# Side-chain recognition between a minibinder and a bacteriocin

The target was a bacteriocin from Pseudomonadota.

Target sequence: MKELTLNEMEYISGGFNLFGAASSFASFVANSGVGFTSFVLTSGTAFASFVGDSAMAFGSFLTGQSNWETFVTAGKENWGSFVNTAGNSWNTFVNNAASDWNTFLTKASA

Starting sequence of the 69-residue minibinder: DLRRKLFERRFKNFKRIMHEATEEAKRQNERMLDAAGASKGAKKKVFNFLDFIEFMGVKEMNKLEARAQ

Here is the predicted structure of the unmutated complex.
């Protein structure tokens, strides 16, 4: 008896789940890779902005254009903005990755 | 016995497909990172992440293979 091709074996052996699992994993790794990369880039940019904005606020304090309380307030606000930006990007990544991972698990388990 | 051998071959080929998808994702994301001027550290983090999710995918396929035996 001739051996079936890999695609035929997946189909005949109820391989909809295994073929679906392979396709779902490929989507998961592609989407999650892009999502994680986007998070790394977004967070790095947001942190650089935090550093730059806080340095400008400190410079204003040093030159007498503002006072210590104004600088501290600006620093707190700049940190909060960074945390929100990085956190939103992370949450988007996690939610999308979790959805794709669950699809993969469902296809692999069925 | 022949059915079991074909089943085992199918899972091996499936794991190979998962590895190939992971390697393609590495190439795609390396291009993205290079275009953005990202550091070597950022590239390493992304590559480590992709290796980790391949490991997780292979781990789940190993569980499925064991359950089907």
């Amino acid at each position: 008896m001739k051996e079936l091709t890999l695609n035929e074996m997946e189909y005949i052996s109820g391989g909809f789940n295994l073929f679906g699992a392979a396709s779902s994993f490929a989507s998961f790794v592609a989407n999650s890779g892009v999502g994680f990369t986007s998070f790394v880039l977004t967070s790095g940019t947001a942190f650089a902005s935090f550093v730059g904005d806080s340095a400008m606020a400190f410079g204003s304090f040093l030159t007498g254009q503002s006072n210590w309380e104004t600088f501290v307030t600006a620093g707190k606000e700049n940190w909060g903005s960074f945390v929100n930006t990085a956190g939103n990007s992370w949450n988007t990544f996690v939610n999308n990755a979790a959805s794709d991972w669950n699809t993969f698990l469902t296809k692999a388990s069925a | 016995d022949l059915r079991r051998k074909l089943f085992e071959r199918r899972f091996k080929n499936f794991k190979r497909i998962m590895h190939e998808a992971t390697e393609e994702a590495k190439r795609q994301n390396e291009r993205m990172l290079d275009a953005a001027g990202a550091s070597k550290g950022a590239k390493k983090k992304v590559f480590n992440f992709l290796d980790f999710i391949e490991f997780m995918g292979v781990k789940e396929m190993n569980k499925l293979e064991a359950r089907a035996q």

All structures and binding effects described here were computed, and none was measured.

## Polar and nonpolar contacts along the two helices

With R10E and N29Y, both in the binder's first helix, predicted binding weakened greatly. R10 had hydrogen-bonded to target S13 and rested against target L18. N29 had lain over target G33, with hydrogen bonds to target T37 and the backbone of target V34. The candidate could not be placed reliably on the target. Reversing the charge at position 10 or crowding a ring into position 29 could each account for this, and the starting sequence remained the working design.

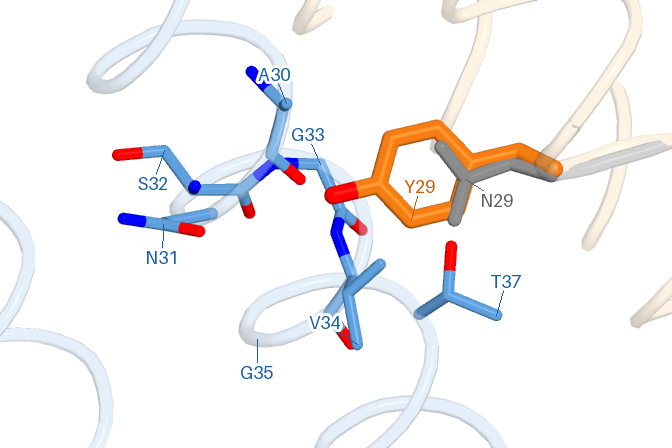
N29Y near target G33, V34 and T37, overlaid on the earlier pose, with the old side chain gray, the new one orange and target residues blue. Here and below, any dashes link polar atoms that lie close in one sampled model; the text goes by what most predictions agree on, which may be fewer bonds.

For the K45L variant, the predicted strength of binding grew. Lysine at this position in the second helix had only grazed target F36, whereas leucine packed against it. A branched hydrocarbon probably covered the aromatic ring better than a flexible chain ending in a charge. K45L was carried into the working design.

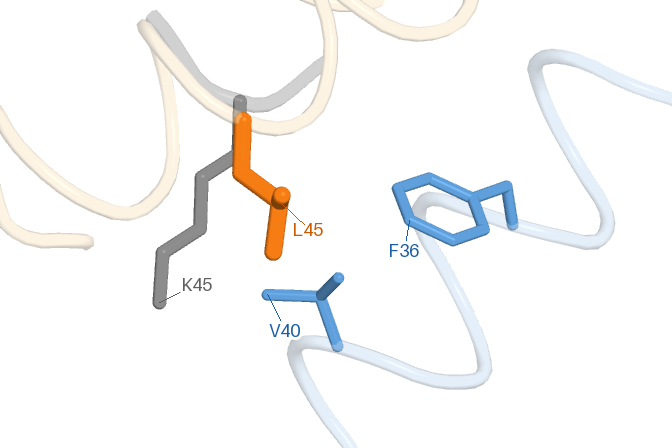
K45L beside target F36 and V40.

I53K came next: modelled binding deteriorated sharply against the working design. From the second helix, I53 had nestled among target F25, F28 and V29, but the lysine variant had no dependable binding arrangement. Those nonpolar side chains offer nothing to replace the water that a buried charge gives up, which was the likely difficulty. Isoleucine stayed.

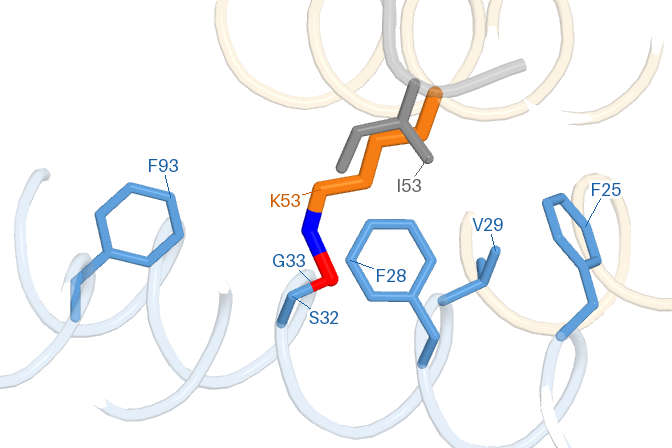
I53K among target F25, F28 and V29.

As a result of A25Y and A42L, much of the predicted affinity was lost. A25 in the first helix had sat against target V29, while A42 in the second had just reached target V40. No convincing complex emerged with the larger residues. Tyrosine may have overfilled a space suited to a methyl group, although its effect could not be separated from that of leucine. Neither was kept.

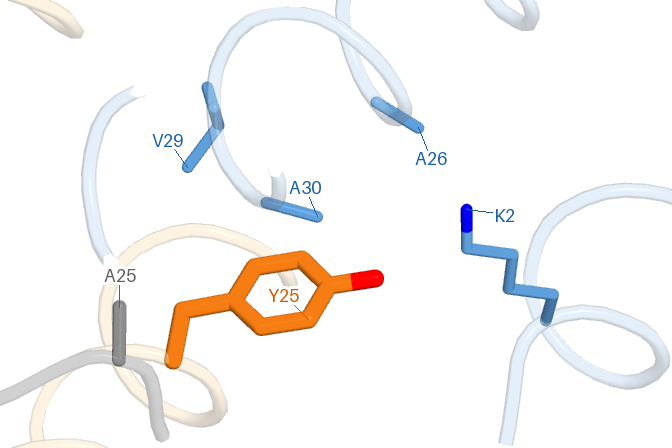
A25Y near target A26, V29 and A30.

Given F14R and L33P, the model expected greatly diminished binding. Both original residues had made nonpolar contacts from the first helix, F14 with target L18, A21 and A22, and L33 with target T37 and L41. The candidate's position on the target was uncertain. Arginine brings charge to a nonpolar patch, and proline interrupts a helix's backbone hydrogen bonds, so either could have been responsible. The pair was set aside.

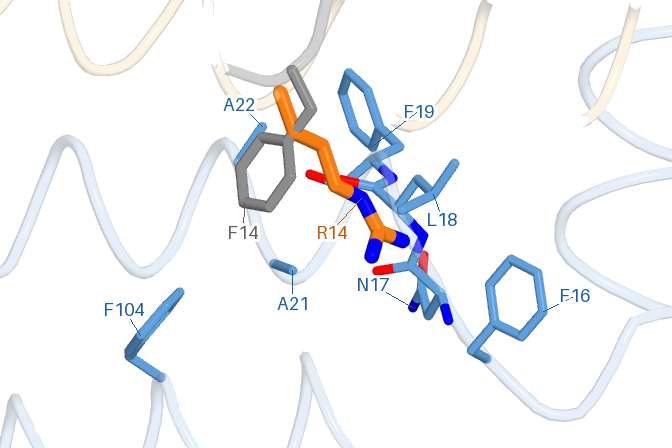
F14R overlaid on the earlier pose, near target L18, A21 and A22.

What L45M and L50N did to predicted binding was reduce it severely. In the second helix, L45 had covered target F36, and L50 had brushed target V29 and G33. No trustworthy structure showed where the replacements sat. Methionine is more flexible than leucine, and asparagine is polar and less favorable in a helix, so the nonpolar face may have become less well formed. Both leucines were retained.

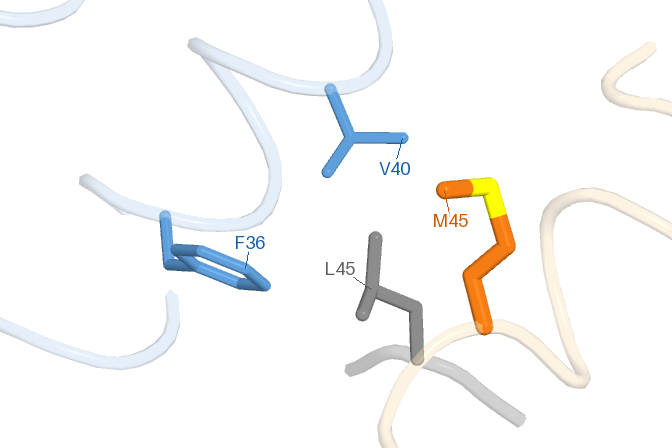
L45M overlaid on the earlier pose, beside target F36 and V40.

## Around target W101 and L18

With M56I, computed binding held about steady. Isoleucine met target W101 from the second helix, as methionine had, although binder E60 lost its own contact with that tryptophan. The broad indole ring apparently accepted either nonpolar shape as a neighbor. The working design kept M56.

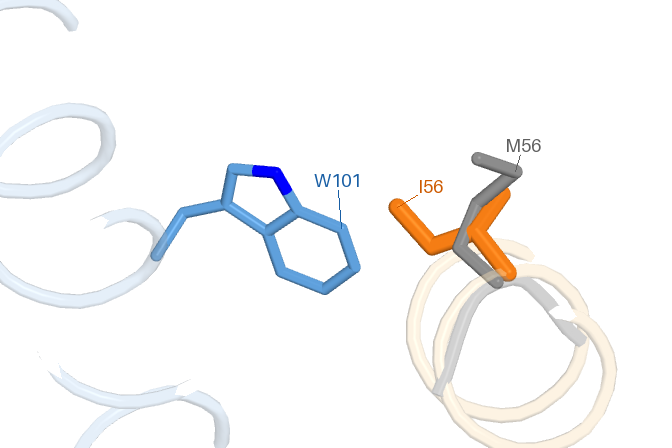
M56I against target W101.

For the variant carrying R10K and L50I, the predicted strength of binding shrank. In the working design, R10 had leaned on target L18; lysine did so too and also hydrogen-bonded to target S13. I50 settled against target G33, where leucine had only skimmed that residue and target V29. These apparently favorable contacts did not explain the decline, and neither substitution was adopted.

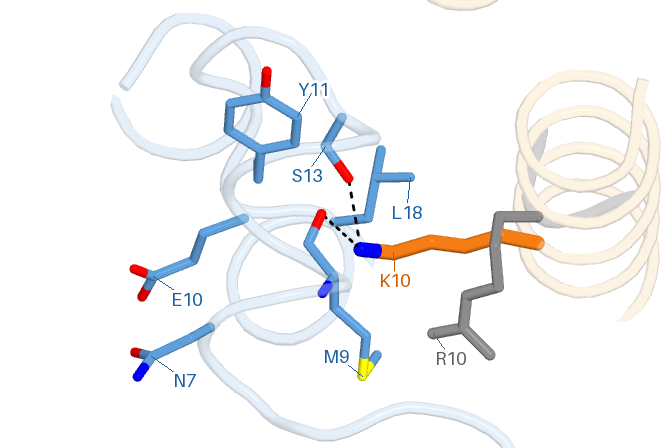
R10K near target S13 and L18.

F7L and F14V were made together: modelled binding improved greatly over the working design. Near the beginning of the first helix, F7 had rested on the target's loop residue F16, while leucine made no consistent target contact in this candidate. F14 had spanned target L18, A21 and A22, of which valine kept only L18. Smaller side chains may have let the rest of the helix seat more comfortably, but the contacts alone did not account for the gain, and neither substitution could be credited separately. Both entered the working design.

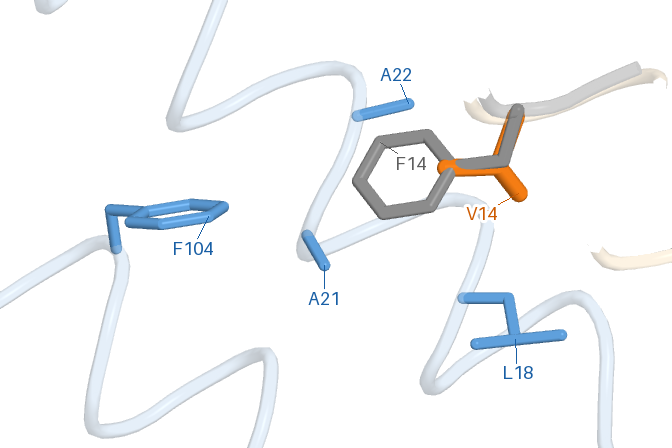
F14V beside target L18, A21 and A22.

As a result of R10W and V14W, predicted affinity fell steeply. R10 had been at the fringe of target L18 and V14 in direct contact with it, whereas the new candidate found no reliable fit. Two indole rings about one helical turn apart may have been too bulky for this surface, despite its nonpolar character. R10 and V14 remained.

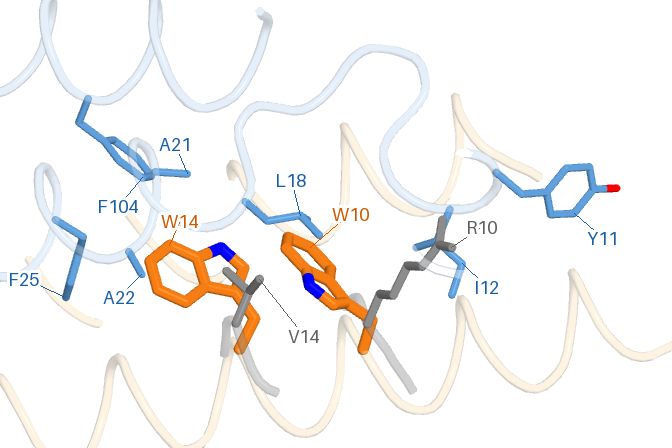
R10W and V14W near target I12, L18, A21 and A22.

## The first helix and the loop beside target L41

Given V14F and A38E, the model expected diminished binding. Phenylalanine at position 14 regained its contacts with target A21 and A22 while keeping target L18. In the binder's connecting loop, glutamate packed against target L41, which alanine had scarcely reached. The result was consistent with a preference for a smaller residue at position 14, but placing a charge beside target L41 could equally have carried the cost. The working design was unchanged.

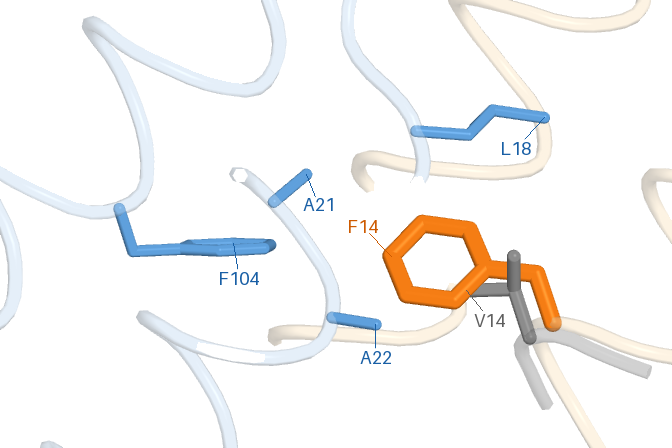
V14F beside target L18, A21 and A22.

The effect of F11L and A38Y on predicted binding was to reduce it greatly. Position 11 in the first helix touched target L18 both before and after. Tyrosine reached well beyond the loop alanine, lying against target V40 and L41 and hydrogen-bonding to the backbone of the latter. The contacts offered no clear explanation. Loss of the aromatic ring at position 11 and strain in the loop were both possible, and neither substitution was kept.

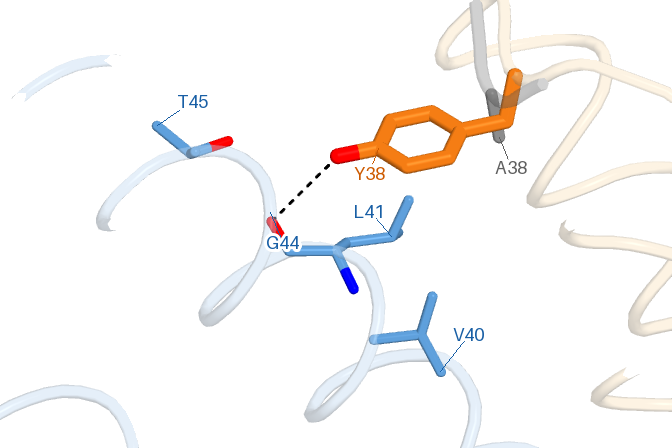
A38Y next to target V40 and L41.

## The target's helical face from A22 to L41

With F49L, modelled binding stayed much the same. From the second helix, F49 had contacted target S32, F36 and F93, and leucine preserved the contacts with the aromatic residues. Elsewhere, binder N29 gained a hydrogen bond to the backbone of target V34, while binder L45 lost contact with target F36. Nonpolar bulk therefore seemed sufficient at position 49, even without a ring. With no clear advantage to leucine, F49 stayed.

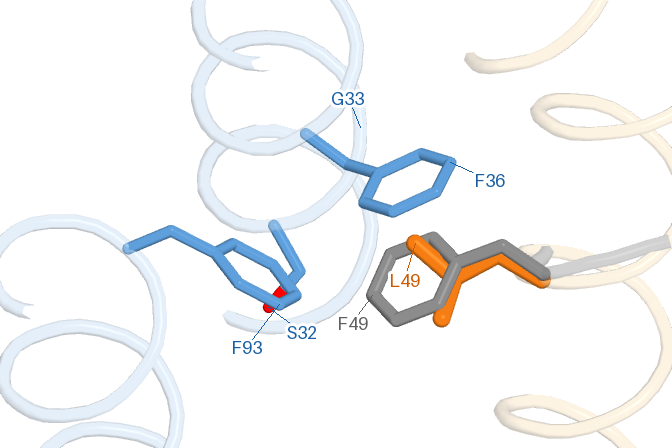
F49L among target S32, F36 and F93.

For the variant combining A36E and I53L, the predicted strength of binding grew. At the end of the first helix, glutamate lay against target L41 as alanine had, perhaps using its methylene groups while leaving its charge in water. L53 retained isoleucine's contacts with target F28 and V29, but not that with target F25. Leucine generally suits a helix better than isoleucine and may have fitted more easily, though either substitution could have supplied the benefit. Both were carried forward.

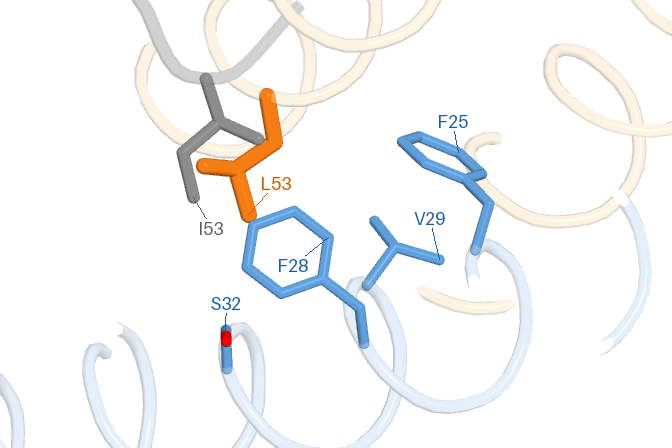
I53L beside target F25, F28 and V29.

I17W was paired with F49E: computed binding deteriorated drastically against the working design. I17 in the first helix had rested on target A22, and F49 against target S32, F36 and F93. The model could not settle on a complex for this candidate. A carboxylate among aromatic rings was a plausible cause, given that leucine had been tolerated there, but tryptophan might also have crowded target A22. Both substitutions were dropped.

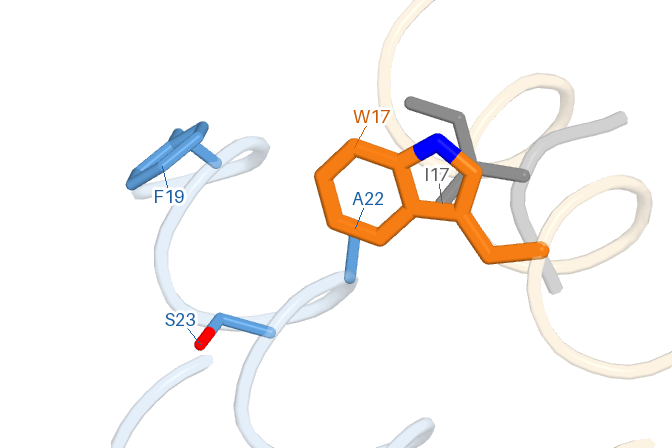
I17W overlaid on the earlier pose, near target F19, A22 and S23.

As a result of T22S and V46P, a great deal of predicted affinity was lost. T22 in the first helix had made only glancing contact with target F25 and V29, whereas V46 in the second had packed against target F36 and T37. No binding geometry was well supported afterward. Distortion of the second helix by proline seemed the likelier cause, although serine was not examined alone. T22 and V46 were retained.

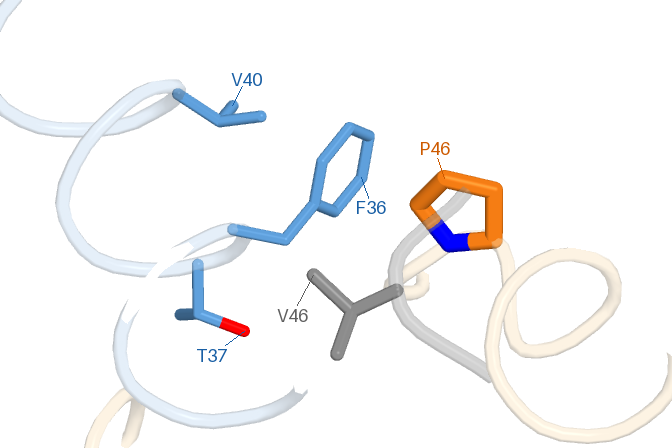
V46P near target F36, T37 and V40.

Given L53D, the model expected far weaker binding. Leucine had lain against target F28 and V29, and the aspartate variant could not be positioned with confidence. Together with the earlier lysine substitution, this suggested that the site disfavored charge of either sign, probably because of the cost of burying it. L53 stayed.

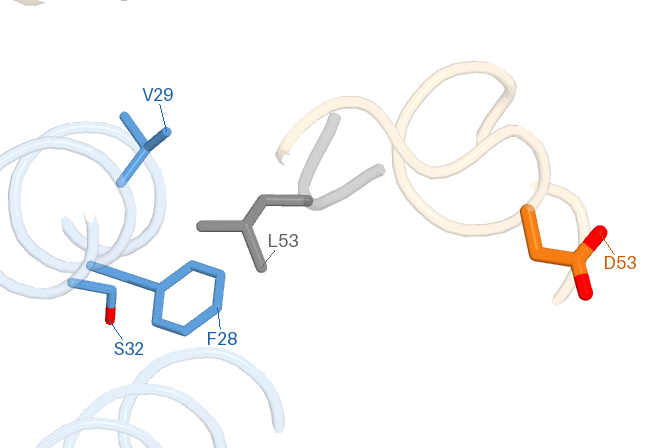
L53D overlaid on the earlier pose, beside target F28, V29 and S32.

## The interface as a whole

The best design overall carried F7L, F14V, A36E, K45L and I53L, and its predicted binding was far better than that of the starting sequence. Its interface was modelled with confidence, and in this structure binder L7 lay against target I12 and S13.

Final sequence: DLRRKLLERRFKNVKRIMHEATEEAKRQNERMLDAEGASKGAKKLVFNFLDFLEFMGVKEMNKLEARAQ

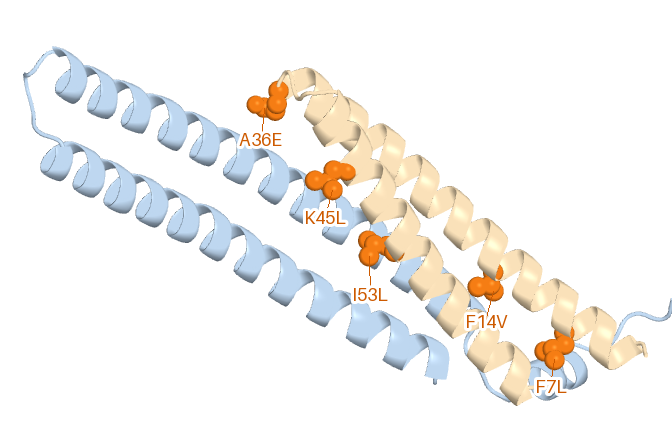
The final complex, with the target pale blue, the binder pale orange and the side chains that differ from the start as orange spheres.

The predictions favored a largely nonpolar binder face laid along the target's helical surface. The clearest evidence came from single substitutions in the second helix. Position 53 called for a hydrophobic side chain, such as leucine or isoleucine, against target F28 and V29. Leucine was preferred to lysine at position 45, beside target F36. Position 49 accepted phenylalanine or leucine against target F36 and F93, and position 56 accepted methionine or isoleucine against target W101.

Preferences in the first helix were less certain, because its substitutions all came in pairs. The favored arrangement placed binder F11 and a compact V14 on target L18, binder I17 on target A22, and a small binder A25 on target V29. Binder L33 and E36 met target L41, while binder R10 and N29 supplied hydrogen bonds to target S13 and T37, respectively.

The predictions disfavored charge at binder position 53, as well as candidates with charge at 14 or 49, proline within either helix, large rings at 10, 14, 17, 25 or 29, or larger residues at loop position 38. Added contacts were not in themselves a sign of better predicted binding, which tended instead to go with moderately sized nonpolar side chains on intact helices.